Q: The target is a DUF779 domain-containing protein from Curtobacterium.

Target sequence: MKSIEALRMPRPGERAIVDALADVAQGESTNALRQQAATMLVAANCGCGCGSFNVSLTEPVPAAAAEEVPTLVSSEPAIEVLPVFSPSGRLASVEVTYFLDEARGVPAPGSLMLGPSG

Starting nanobody, numbered sequentially: QVQLVESGGGSVQAGGSLRLSCAASGSTSSIYYMGWFRQAPGKEREGVAALRVANGTAYYANSVKGRFTVSLDNAKNTVYLQMNSLKPEDTALYYCAAIVSRYGSSRPYRQWDYWGQGTQVTVSA

Predicted complex (target, then binder):
């Protein structure tokens, strides 16, 4: 069991997933999330291979609206990538859920398609 | 906290149907996903079906696609698994599971947080 981890630069896969979420975001949230991605550090993951990570934003950046950022999904394996935002519209975590299969880390964006809006 | 109670298991001949239920109680407004898993004797537990509670989007294992349907009754906080065209290889202990929201946690979201005790499904040839 881990306590508080030091902040680190995102791995390429972690950055790519946030960039993919920005690419599918709507309205002002596309540019807001891109600016958030450019400043983000990774605060923690569970170390269990699930791929989910907490985000810390290092600079003032525009807010994103959660309803403007859809999820990314796959059906084989069944995966959902869910962005979670603070009340102030700042990305707080990226949650990767493997519904029916063992977790294999952050999926490649090319394996994902647009999910339903929440 | 969340409690999950399965029901509806039983014995049926191949080709038959059963409907499993999973009633959720407790902090049910925090549930993001509900799902069904199964474990046959001597085998590892495997995922069967899952759905996103907010909108009902469903996911299925390839072995059950077209035969099983997962659905939600929001008013009763109950998820169902309709199992049609049952085969002997569907014989297993079936578990309901839930994933809850962890906004504000210092740790990333873990997969399935809560599990029921299981209900037995037996399909005879």
């Amino acid at each position: 069991m881990k306590s508080i981890e030091a902040l680190r630069m995102p791995r390429p896969g972690e950055r790519a997933i946030v960039d993919a979420l920005a690419d599918v975001a709507q309205g002002e949230s596309t540019n807001a999330l891109r600016q958030q991605a450019a400043t983000m550090l990774v605060a923690a993951n569970c170390g269990c291979g699930c791929g989910s990570f907490n985000v810390s934003l290092t600079e003032p950046v525009p807010a994103a609206a959660a309803e403007e950022v859809p999820t990314l999904v796959s059906s084989e394996p069944a995966i959902e990538v869910l962005p979670v935002f603070s009340p102030s519209g700042r990305l707080a975590s990226v949650e990767v859920t493997y519904f029916l299969d063992e977790a294999r880390g952050v999926p490649a964006p090319g394996s994902l398609m647009l999910g339903p809006s929440g | 906290q969340v409690q999950l109670v399965e029901s509806g298991g039983g014995s049926v001949q191949a080709g038959g149907s059963l409907r499993l239920s999973c009633a959720a109680s407790g902090s049910t407004s925090s549930i993001y996903y509900m799902g069904w898993f199964r474990q046959a004797p001597g085998k590892e537990r495997e995922g069967v079906a899952a759905l996103r509670v907010a909108n009902g989007t469903a996911y299925y294992a390839n072995s059950v696609k077209g035969r099983f349907t997962v659905s939600l009754d929001n008013a009763k906080n109950t998820v169902y698994l309709q199992m049609n065209s049952l085969k002997p290889e569907d014989t297993a202990l079936y578990y309901c599971a839930a994933i809850v929201s962890r906004y504000g946690s210092s740790r990333p979201y873990r997969q399935w947080d809560y599990w029921g005790q299981g209900t037995q499904v037996t399909v005879s040839a």

A: All structures and outcomes here are a model's predictions, and none is a laboratory measurement.

Q: The first mutant is R52K, in the binder's CDR2. What does the arginine touch, and what happens?

A: The starting design has no reliable pose, so its contacts are unknown. The mutant ranks higher and becomes the best design so far. K52 packs against the target's E80 and forms a salt bridge with it. Both side chains are positive, so lysine's slimmer tip may simply fit better.

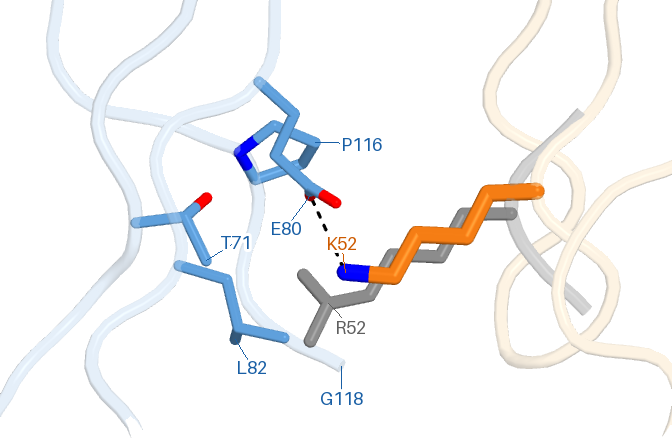
R52K near target T71, E80 and L82, with the old side chain gray, the new one orange and target residues blue. Only one of the repeated predictions is pictured each time, with dashes for its possible hydrogen bonds; the text counts only contacts that most of the models share.

Q: Binder Y33, in CDR1, hydrogen-bonds to the target's E80 and rests against F99. What about Y33L?

A: It ranks far lower, so Y33 stays. The model can no longer place the binder confidently. Leucine offers neither a hydroxyl for the glutamate nor a flat ring for the phenylalanine, and either loss could matter.

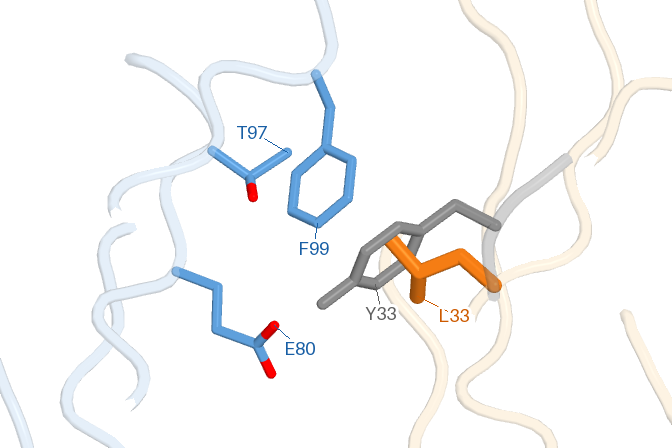
Y33L with target E80, T97 and F99.

Q: In the binder's CDR3, S106 grazes target M1 and N54, while P108 packs against N45, S52, F53 and N54. How do S106Y and P108L fare together?

A: The ranking hardly moves, and neither is kept. Y106 brushes target N54, L108 brushes C46, C48 and C50, and binder R107 now packs on E95. The loop seems to trade contacts without net gain.

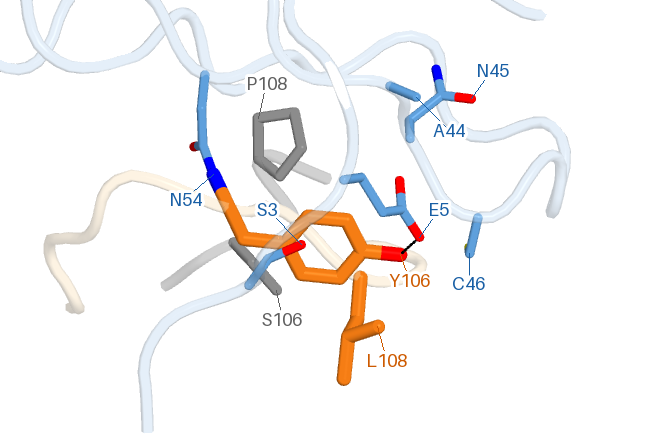
S106Y and P108L with target N45, C46 and N54, the old binder overlaid on the new pose.

Q: And P108L alone, replacing that same proline?

A: It is predicted to be harmless, but is not adopted. Leucine only skims target C46, G47 and C48, and binder N55 loses a hydrogen bond to the S117 backbone. The proline's packing appears dispensable here.

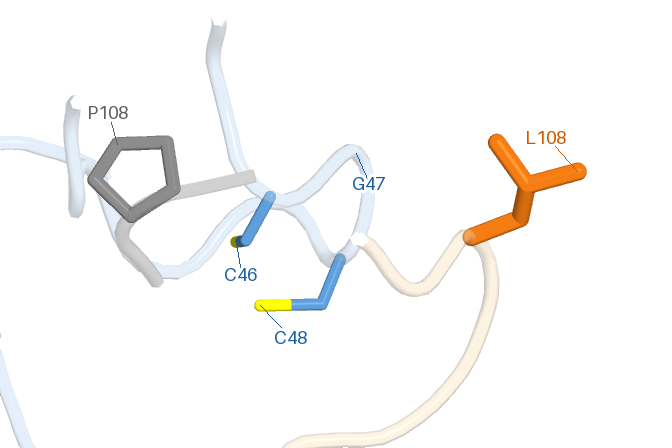
P108L with target C46, G47 and C48, the old binder overlaid on the new pose.

Q: Binder R107 has no consistent contact with the target. What does R107Y do?

A: The mutant ranks about level, and R107 remains. The tyrosine just reaches target N54, probably too lightly to matter.

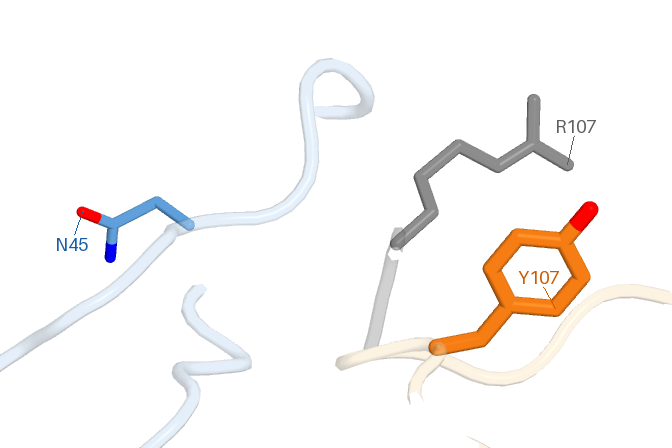
R107Y with target N45.

Q: Binder T57, in CDR2, lies against the target's P116. What about T57Y?

A: The modelled interface improves, and this mutant is now the best design so far. Y57 also packs on P116, and an aromatic face plausibly covers the proline ring better. Elsewhere, binder R110 gains packing on target E95 and a hydrogen bond to T97.

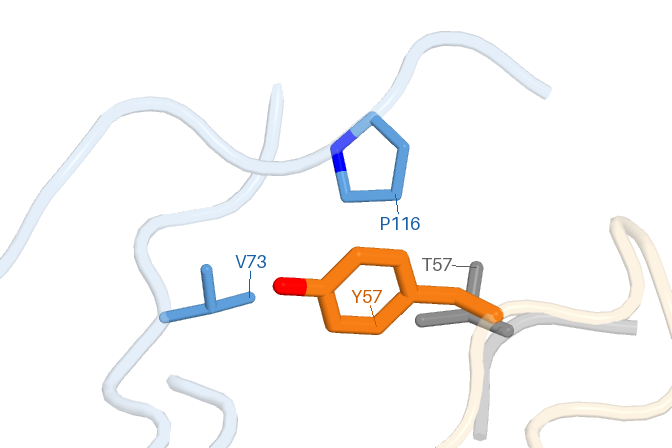
T57Y with target V73 and P116.

Q: Binder Y59, in CDR2, packs on target A78 and F99. R110, in CDR3, lies along E95, V96 and T97, with a salt bridge to E95 and a hydrogen bond to T97. What follows from Y59E with R110G?

A: The pair underperforms badly in silico and is dropped. No dependable pose remains. Glutamate brings charge to a nonpolar patch, and glycine removes a well-connected side chain, but their effects cannot be separated.

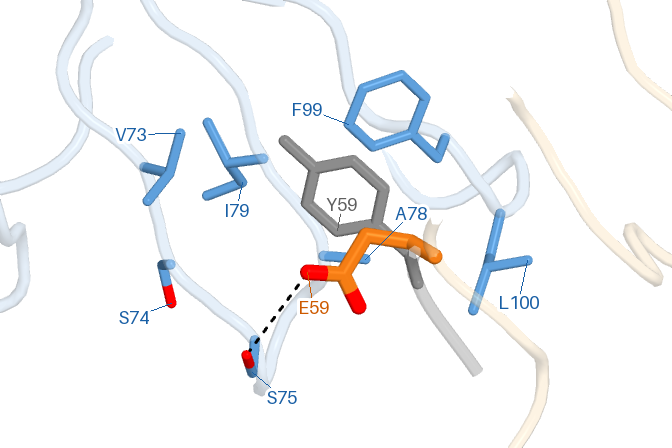
Y59E with target A78, I79, F99 and L100.

Q: Binder N55, in CDR2, sits against the target's G118. How does N55H compare?

A: It ranks lower, so N55 stays. Histidine packs on target P116 and hydrogen-bonds to the S117 backbone. Binder K65 also gains a salt bridge to E76, and Y103 packs on P87. These gains leave the decline unexplained.

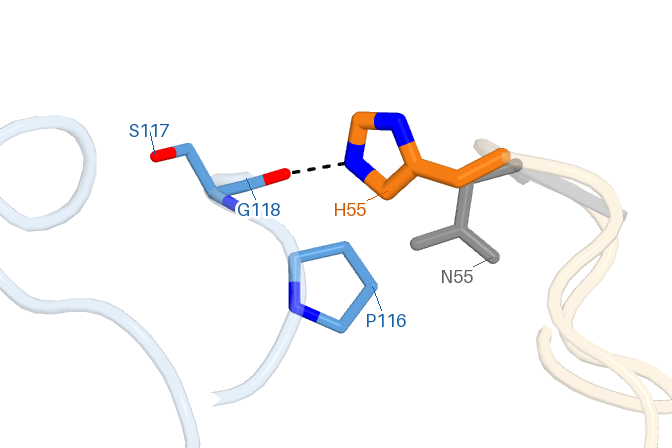
N55H with target P116, S117 and G118.

Q: Binder A50, also in CDR2, packs against target F99. What happens with A50T?

A: The modelled interface deteriorates sharply, and alanine is retained. T50 scarcely meets F99, and binder R110 loses its packing on T97, although Y109 gains packing on C48. A branched, polar side chain probably fits poorly where a methyl group sufficed.

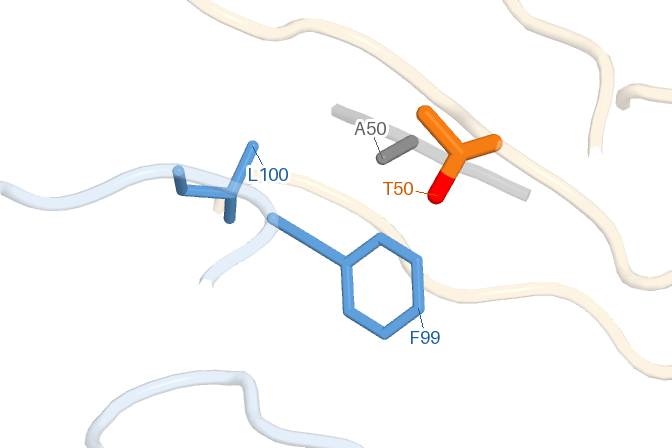
A50T with target F99 and L100.

Q: Binder A54, in CDR2, grazes target G118, and R110 has its contacts along E95 to T97. What about A54L with R110H?

A: The ranking is essentially unchanged, and neither is carried forward. L54 packs on G118. H110 keeps the packing and the hydrogen bond to T97, but lacks the E95 salt bridge. That bridge may be optional, unless the leucine compensates.

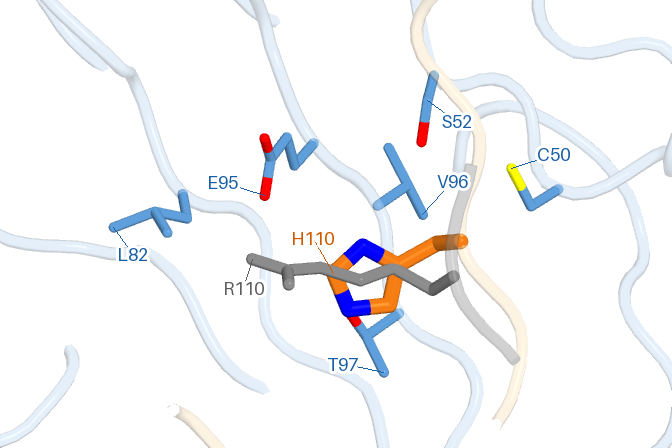
R110H with target E95, V96 and T97.

Q: Binder K52 packs on target E80 and pairs with its charge. What does K52Y do?

A: It is predicted to be very harmful, so lysine stays. The pose becomes uncertain. Tyrosine is neutral and bulky, and since arginine also did worse, this site probably wants both positive charge and a slender shape.

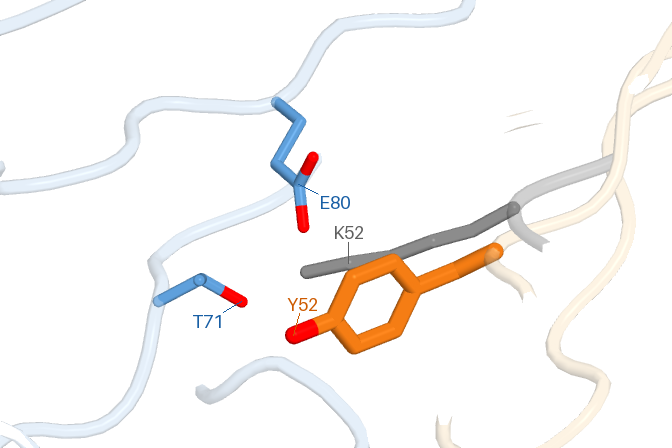
K52Y with target T71 and E80.

Q: Binder Y33 hydrogen-bonds to target E80 and packs on it and F99, while the backbone of S106 hydrogen-bonds to N54. How do Y33R and S106F fare?

A: They rank far lower and are discarded. The model finds no convincing placement. Losing Y33 is a plausible cause given Y33L, but S106F may contribute.

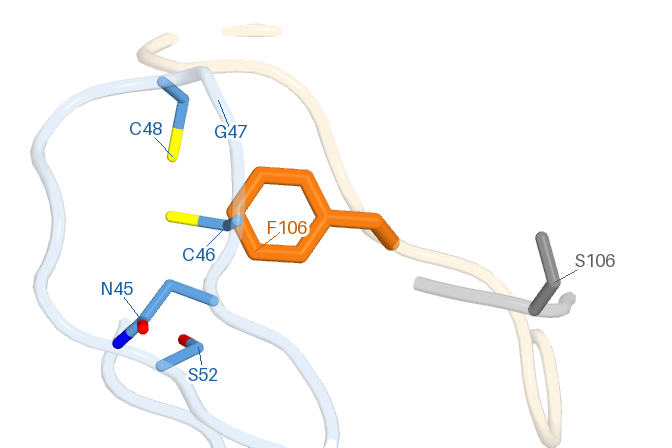
S106F with target N45, C46 and S52, the mutant overlaid on the earlier design's pose.

Q: Neither binder A58, in CDR2, nor S105, in CDR3, touches the target consistently. What about A58T with S105P?

A: This mutant outperforms in silico and becomes the best design so far. T58 still has no stable contact, and P105 only brushes target K2 and N54, but the pose shifts. Binder N55 gains a hydrogen bond to the G118 backbone, and R102 gains packing and a salt bridge with E95. Binder S106 loses its bond to N54, and P108 leaves target S52 and F53. Proline may stiffen the loop usefully, though neither mutation can be credited alone.

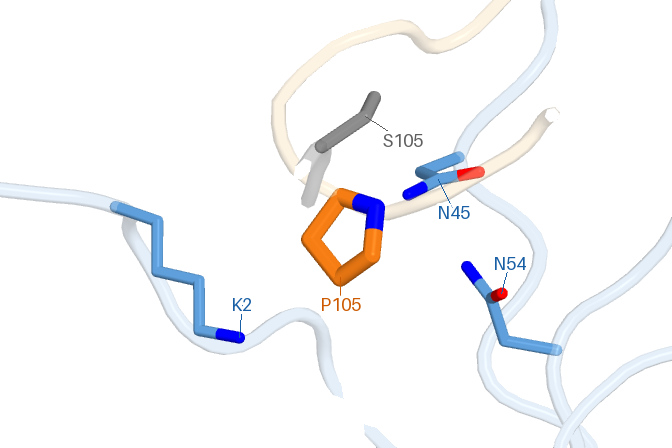
S105P with target K2, N45 and N54.

Q: Binder S106 now lacks a regular contact, and P108 packs on target N45. What do S106Y and P108L do in this setting?

A: The pair ranks lower and is not kept. The pose moves, with Y106 packing on target N54, P105 on A92, and L108 making no lasting contact. Binder N55 loses its hydrogen bond to G118, R102 its salt bridge to E95, and Y103 its hydrogen bond to the S52 backbone. Those losses may explain why a previously neutral pair now hurts.

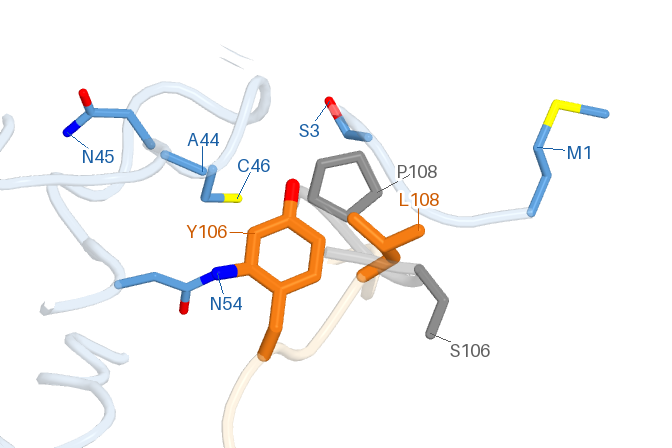
S106Y and P108L with target N45, C46 and N54.

Q: And S106Y alone, replacing that unengaged serine?

A: It underperforms too, so serine stays. Y106 finds no steady partner. Binder Y109 gains packing on target C50, but N55 again loses its bond to G118. The tyrosine may disturb this version of the loop indirectly.

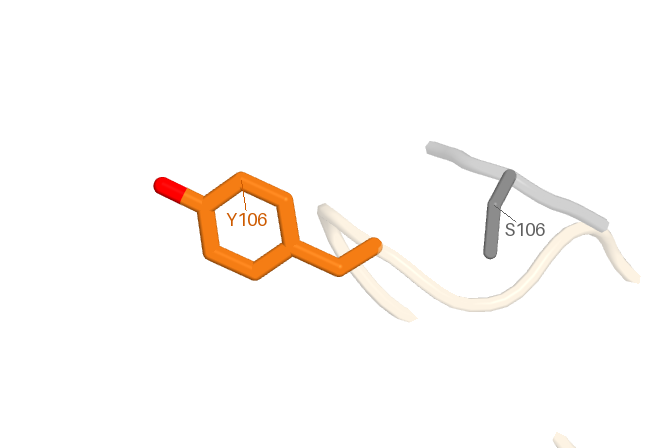
S106Y with the old binder overlaid on the new pose and no target residue close enough to draw.

Q: Which design is best overall?

A: The one carrying R52K, T57Y, A58T and S105P. It ranks far higher than the start, with a confidently predicted interface.

Final sequence: QVQLVESGGGSVQAGGSLRLSCAASGSTSSIYYMGWFRQAPGKEREGVAALKVANGYTYYANSVKGRFTVSLDNAKNTVYLQMNSLKPEDTALYYCAAIVSRYGPSRPYRQWDYWGQGTQVTVSA

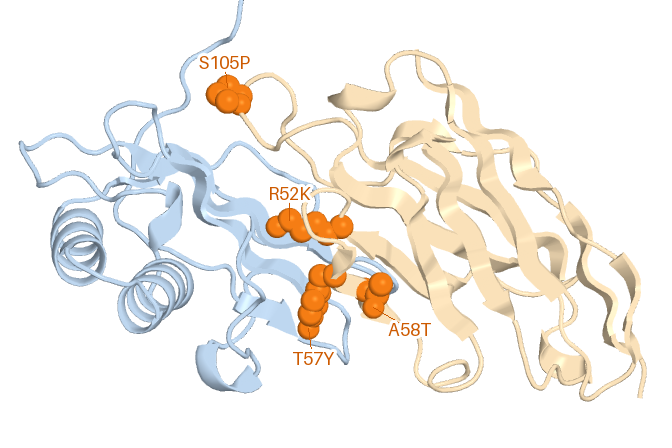
The final complex, with the target pale blue, the binder pale orange and mutated side chains as orange spheres.

Q: What does this target want from a binder?

A: The predictions favor a close fit around target E80 and F99. Binder K52 supplies a slim positive charge for E80, Y33 a hydroxyl and ring spanning both residues, and A50 a small nonpolar contact with F99, which Y59 and W112 also cover. Aromatic Y57 suits target V73 and P116, while N55 hydrogen-bonds to the G118 backbone.

In the binder's CDR3, R102 and R110 pair with target E95, R110 hydrogen-bonds to T97, and Y103 packs along S52 to N54. The predictions also favor T58 and P105 as a pair.

They disfavor leucine at binder position 33, threonine at 50, arginine or tyrosine at 52, histidine at 55 and, once T58 and P105 are present, tyrosine at 106. The combinations Y59E with R110G and Y33R with S106F are also best avoided.